Researcher: The site on this Actinomycetes anti-sigma factor antagonist mixes exposed hydrophobic side chains with charged ones. How does a minibinder cover the greasy surface without stranding charges away from water?

The target is: MGLWVGSEVFNGWRVVAVVGELDFDTVPMLATRLEEDVTGGWAVLDLGGVTFMTSAGLALLLEWHRRLAEKGGALRIAAPQAQVLRLFALADVVHVLDVRGTTQEACG

The starting binder is: MSEEEKREFVARMFRDFAPFFRIIRRVVESGEDDLSPRELRFYGIDFAALEVYERTGDAERAAEEAIRMMAQ

In silico complex, binder last:
């Protein structure tokens, strides 16, 4: 019922997989895990298990996008579902976030 | 995470990302998107908290409003 977050390194990318819903109640847990696990400059956030995301989730993505870009690296977003893509479009950030269809593609 | 840490995290979201919240508000208030009732409820929480932030300059008060509404 809550948020699940796991991470591992694949093909040089820190892959952080998220399952559940991202809102003001759950985003702080993901933020903590990103601080703990994403220590390098190259990360993939796998949203394939995220069924719903609010502006709080988007804000966290934009923060980490900026943070990794400042380090000369990148954040890639993998496998967002339709509601998450709609949020990206509403916020006019489709051209800001590096979105890939699968985690395998994101790690290429 | 403690309740105080959660509040500060949410407050930082308004401090740092208000421009994006404003963009979402503009598009949703236009009424042209087919948003679900759940999307509208959560965006309404974002906008109520954003209004507090815009009126007061106080991100912690905005975070308190967002958290209070989420508890409903």
């Amino acid at each position: 019922m809550g948020l699940w977050v796991g991470s591992e390194v694949f093909n040089g990318w820190r892959v952080v997989a998220v399952v559940g819903e991202l809102d003001f109640d759950t985003v702080p847990m993901l933020a903590t895990r990103l601080e703990e696990d994403v220590t390098g400059g190259w990360a993939v956030l796998d949203l394939g298990g995220v069924t719903f995301m609010t502006s709080a989730g988007l804000a966290l993505l934009l923060e980490w996008h900026r943070r990794l870009a400042e380090k000369g690296g990148a954040l890639r977003i993998a496998a967002p579902q339709a509601q998450v893509l709609r949020l990206f479009a509403l916020a006019d950030v489709v051209h800001v976030l590096d979105v890939r269809g699968t985690t395998q593609e994101a790690c290429g | 995470m403690s309740e105080e840490e959660k509040r500060e995290f949410v407050a930082r979201m308004f401090r740092d990302f208000a421009p994006f919240f404003r963009i979402i508000r503009r598009v949703v208030e236009s009424g042209e998107d087919d948003l679900s009732p759940r999307e509208l409820r959560f965006y309404g929480i974002d906008f109520a908290a954003l209004e507090v932030y815009e009126r007061t300059g106080d991100a912690e008060r905005a975070a308190e409003e967002a958290i209070r509404m989420m508890a409903q």

Modeller: We can compare candidates, each one mutation away from the incumbent, the best design so far. All structures and changes in binding here are computed, with none measured.

Researcher: In binder helix 3, Ala66 rests against target Phe24. What does A66Y do?

Modeller: It ranks lower, and its placement is uncertain. A tyrosine ring may be too large for the space alanine occupies.

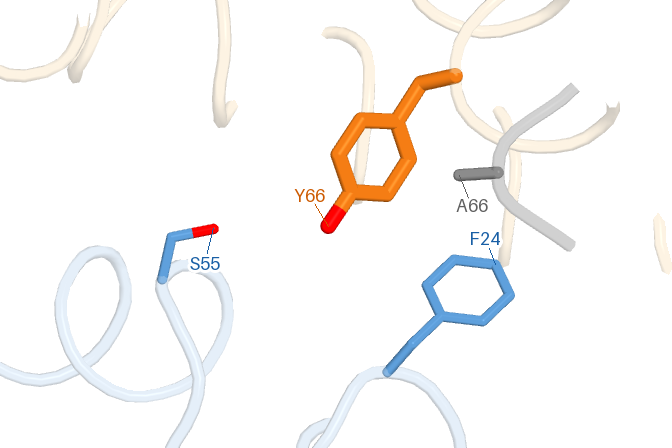
A66Y near target Phe24 and Ser55, with the old side chain gray, the new one orange and target residues blue. In every panel, a dashed line is a polar contact in that particular model; the text goes by what most predictions agree on, which may be fewer bonds.

Researcher: Along that helix, Met70 touches target Asp23 and Phe24. What about M70L?

Modeller: The ranking is essentially unchanged, so methionine stays. Leucine keeps target Phe24 and trades Asp23 for Asp25, apparently an even exchange.

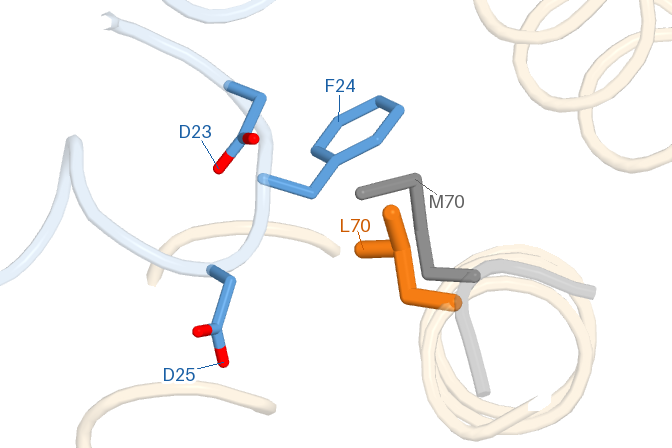
M70L beside target Asp23, Phe24 and Asp25.

Researcher: And I24W, where the binder's helix 1 meets target Ala91?

Modeller: It comes out about level and isn't kept. Tryptophan also reaches target Ser55, Leu87 and Leu90, but binder Phe9, Phe17 and Phe20 lose some existing contacts, which may cancel the gain.

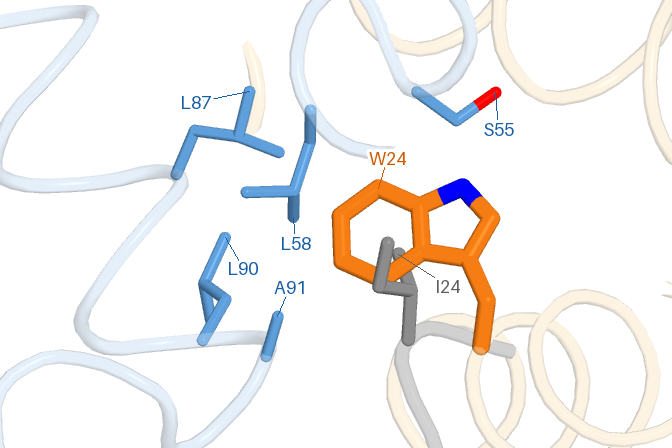
I24W among target Ser55, Leu58, Leu87, Leu90 and Ala91.

Researcher: Tyr43, in binder helix 2, lies against target Leu87 and Leu90. How does Y43H fare?

Modeller: It is predicted to bind more weakly, with no dependable bound arrangement. The smaller, more polar histidine probably covers those leucines less well.

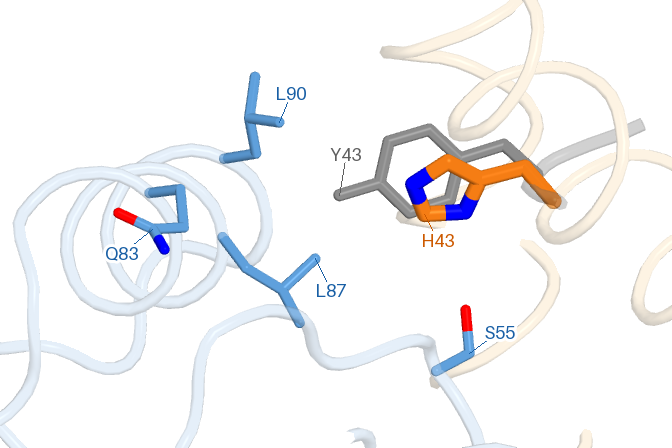
Y43H with target Ser55, Gln83, Leu87 and Leu90.

Researcher: Binder Glu39 touches target Phe52 and Gln83 and forms a salt bridge with Arg86. What happens with E39D?

Modeller: That candidate ranks lower, and its contacts are unresolved. Aspartate keeps the charge but is a carbon shorter, so reach may matter.

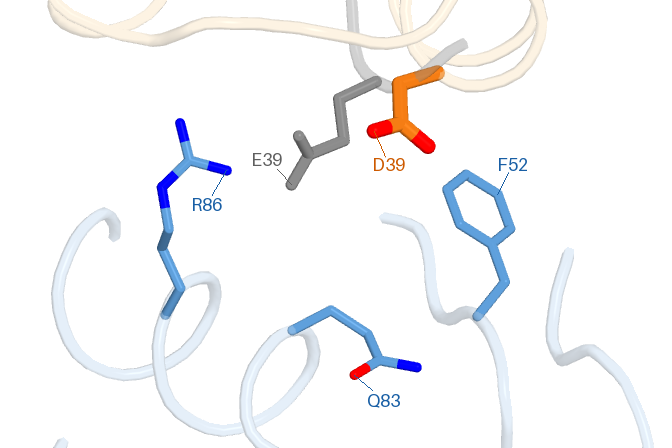
E39D near target Phe52, Gln83 and Arg86.

Researcher: At the binder's amino terminus, Met1 touches target Pro28. What about M1W?

Modeller: It ranks far higher and becomes the incumbent. Tryptophan spans target Val27, Pro28 and Ala31. Its broad ring plausibly buries enough of that helical surface to outweigh losses elsewhere, including binder Lys6's salt bridge to target Asp25.

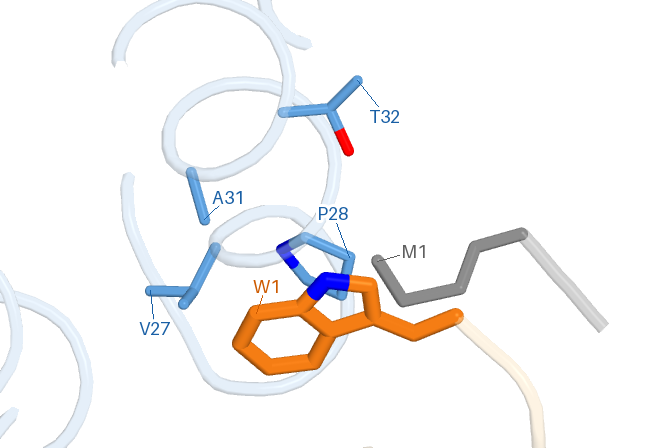
M1W against target Val27, Pro28, Ala31 and Thr32.

Researcher: In binder helix 2, Arg38 pairs with target Glu21 and leans on Phe52. What does R38G do?

Modeller: Predicted binding is far weaker. Glycine makes no lasting contact with the target. Losing both the salt bridge and the packing is the likely cost, and glycine may also loosen the helix.

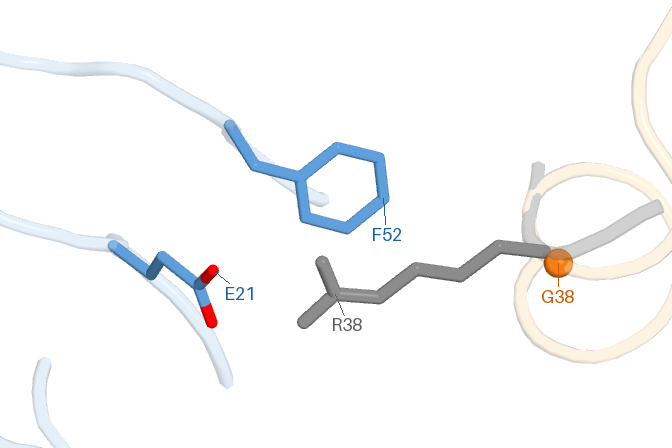
R38G beside target Glu21 and Phe52.

Researcher: Phe17, in binder helix 1, sits against target Ala59, Leu62 and Glu63. And F17I?

Modeller: It ranks far lower. Isoleucine keeps target Ala59 and finds Ser55, but misses Leu62 and Glu63. New backbone hydrogen bonds elsewhere apparently cannot make up for the ring's reach.

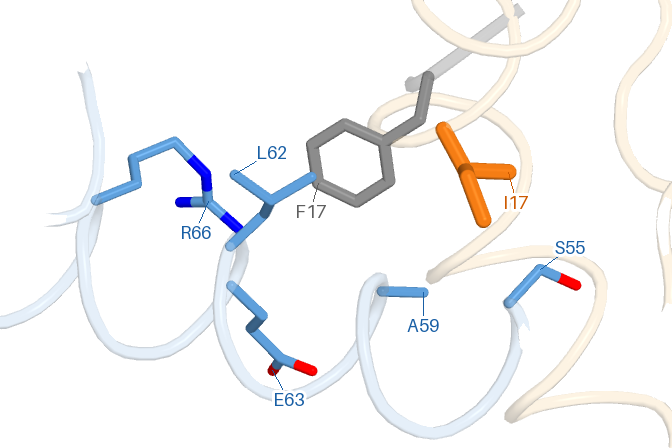
F17I with target Ser55, Ala59, Leu62, Glu63 and Arg66.

Researcher: Binder Phe9 now contacts target Val27, Ala56, Ala59, Leu60 and Glu63. How does F9E compare?

Modeller: It is predicted to bind much more weakly and cannot be placed reliably. Burying a carboxylate in a mostly nonpolar patch, near target Glu63, is probably costly.

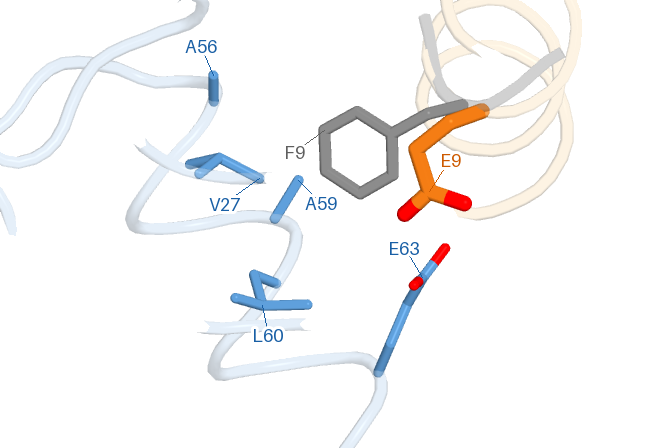
F9E laid onto the incumbent's pose, near target Val27, Ala56, Ala59, Leu60 and Glu63.

Researcher: Further along binder helix 1, Ile23 currently touches target Asp92. What about I23A?

Modeller: This candidate ranks far higher, so I23A joins M1W in the incumbent. Alanine sits on target Ala91, and binder Ile24 gains a backbone-to-backbone hydrogen bond with target Leu90. A smaller side chain may let the helix settle closer.

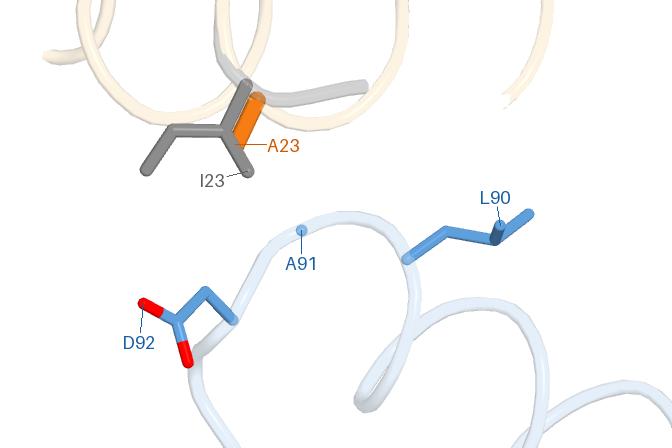
I23A beside target Leu90, Ala91 and Asp92.

Researcher: Binder Phe20 covers target Leu62 and Val93. What follows from F20L?

Modeller: A much lower ranking. Leucine meets target Leu58 and Ala91 instead, while binder Trp1 and Phe9 lose contacts. The ring may help seat the whole helix.

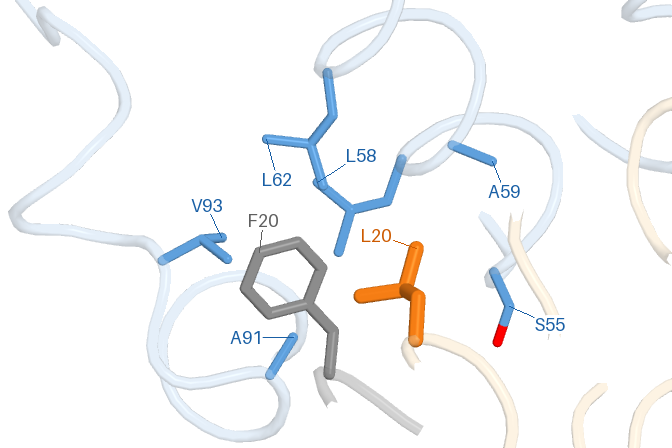
F20L among target Leu58, Leu62, Ala91 and Val93.

Researcher: Asp46, in binder helix 2, hydrogen-bonds to target Ser55. How does D46A do?

Modeller: It is predicted to bind more weakly. Alanine only grazes the serine, so it seems to give up an interaction and supply little in return.

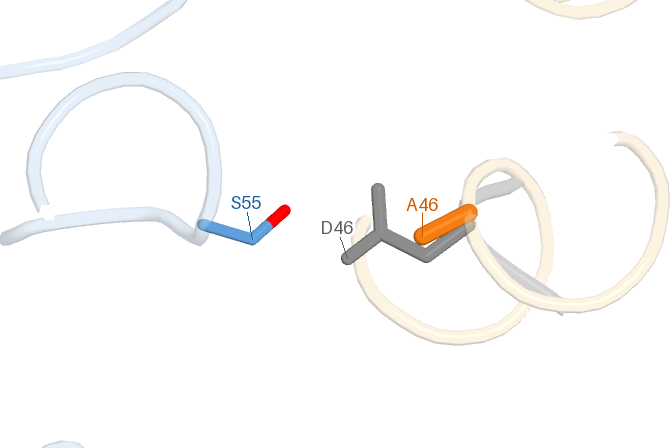
D46A next to target Ser55.

Researcher: Back at binder Phe9, on the patch around target Val27 and Leu60, what about F9L?

Modeller: It ranks far lower, with no trustworthy geometry to inspect. Leucine is nonpolar too, which suggests that hydrophobicity alone is insufficient here.

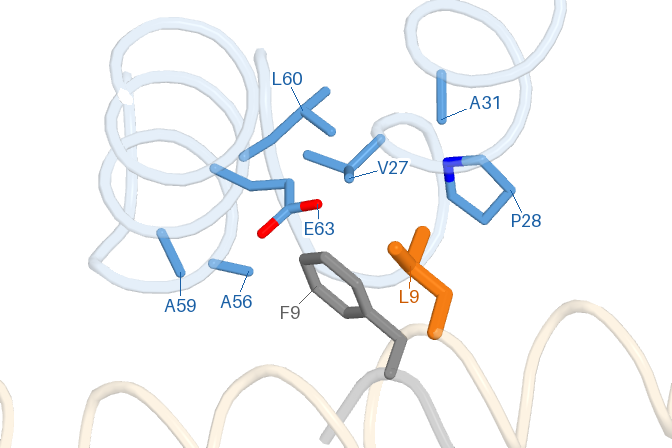
F9L with target Val27, Pro28, Ala31, Ala56, Ala59, Leu60 and Glu63.

Researcher: And F9S, facing that same patch?

Modeller: Predicted binding is again far weaker, and the placement doubtful. With glutamate, leucine and serine all falling short, the patch seems to favor phenylalanine's large, flat ring.

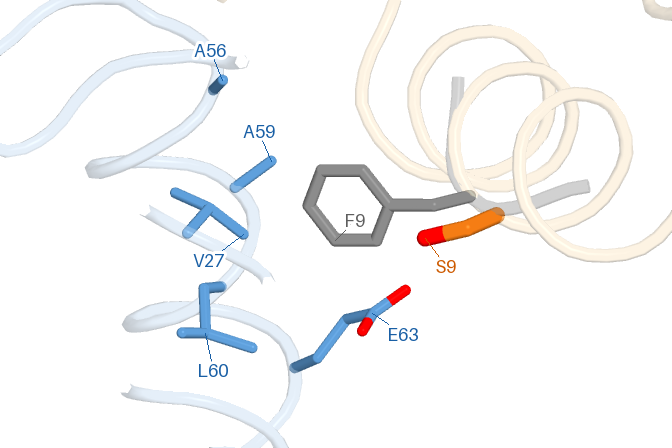
F9S laid onto the incumbent's pose, near target Val27, Ala56, Ala59, Leu60 and Glu63.

Researcher: What does R38Y do to the binder arginine that engages target Glu21 and Phe52?

Modeller: The candidate ranks much lower. Tyrosine retains target Phe52 but loses the salt bridge, and binder Ile24 loses its backbone bond to target Leu90. Together with glycine, this points to a role for the positive charge.

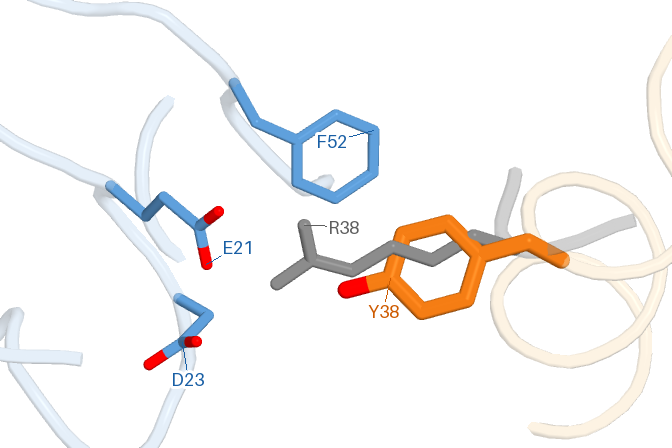
R38Y near target Glu21, Asp23 and Phe52.

Researcher: Asp34, in a binder loop, just brushes target Arg86. What about D34Y?

Modeller: It ranks lower, despite a new backbone hydrogen bond to that arginine. The contacts don't explain the drop.

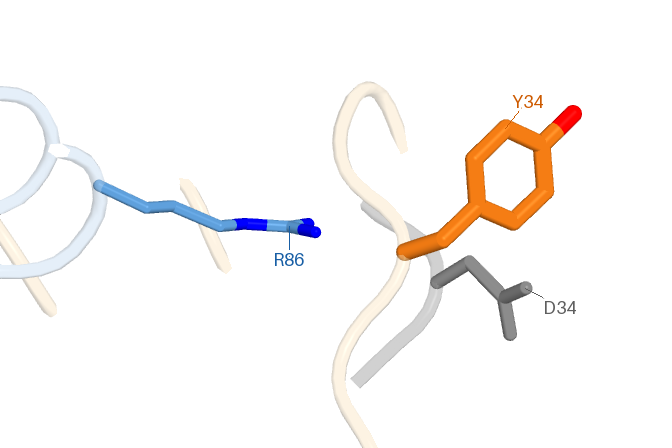
D34Y beside target Arg86.

Researcher: Binder Met70 still rests on target Phe24. How does M70F compare?

Modeller: It is predicted to bind far more weakly. The new ring still meets target Phe24, while binder Phe9 loses target Ala59. Since leucine is tolerated in an earlier design, rigid bulk may be the trouble, though the contacts offer little evidence.

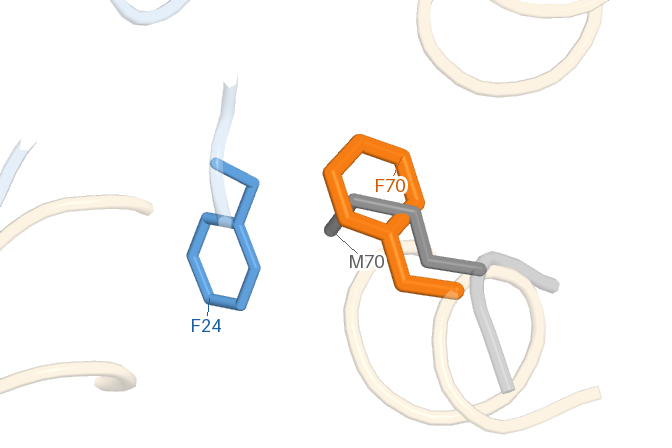
M70F against target Phe24.

Researcher: And D46L, at the binder aspartate that hydrogen-bonds to target Ser55?

Modeller: It ranks higher and is kept. Leucine lies against the serine, and binder Phe20 gains target Val96. Given the alanine result, filling this space seems able to compensate for losing the hydrogen bond.

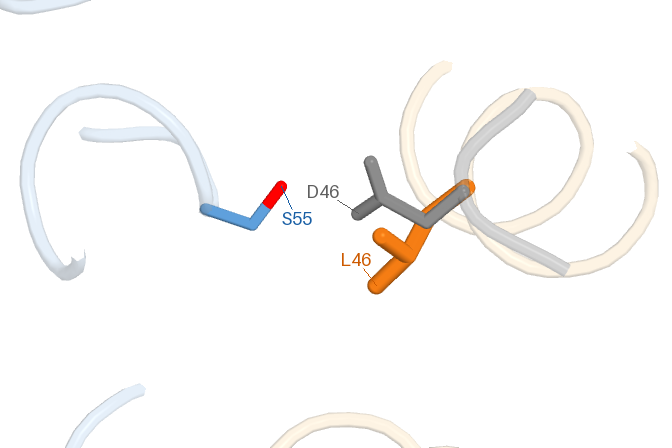
D46L next to target Ser55.

Researcher: Which design is best overall?

Modeller: M1W+I23A+D46L, which ranks far higher than the start and has a confidently predicted interface.

Its sequence is: WSEEEKREFVARMFRDFAPFFRAIRRVVESGEDDLSPRELRFYGILFAALEVYERTGDAERAAEEAIRMMAQ

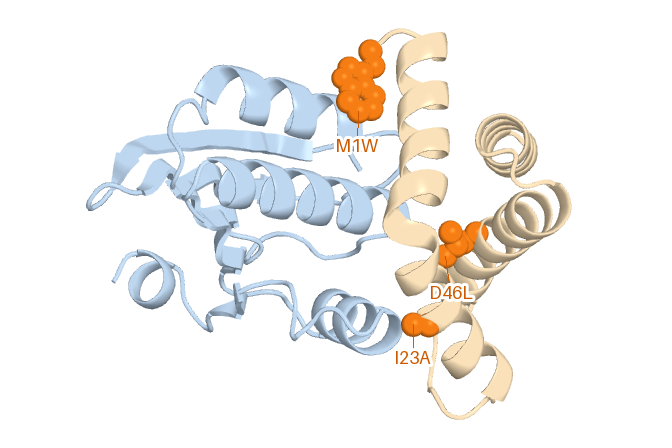
The final complex, with the target pale blue, the binder pale orange and the M1W+I23A+D46L side chains as orange spheres.

Researcher: So what does this target want from a binder?

Modeller: The predictions favor aromatic rings along its hydrophobic helical surface: binder Trp1 over target Val27, Pro28 and Ala31, and binder Phe9, Phe17 and Phe20 across the region around target Ala59, Leu60 and Leu62. They also favor binder Tyr43 against target Leu87 and Leu90.

The target's charges appear to prefer long, oppositely charged partners, with binder Arg38 reaching target Glu21 and binder Glu39 reaching target Arg86. Elsewhere on the binder, the preferred size depends on the spot: alanine at 23 near target Ala91, leucine at 46 against target Ser55, and methionine or leucine at 70 beside target Phe24.

The predictions argue against swapping those aromatic rings for smaller or polar side chains, removing or shortening the salt-bridge partners, and adding bulky rings at binder positions 66 and 70.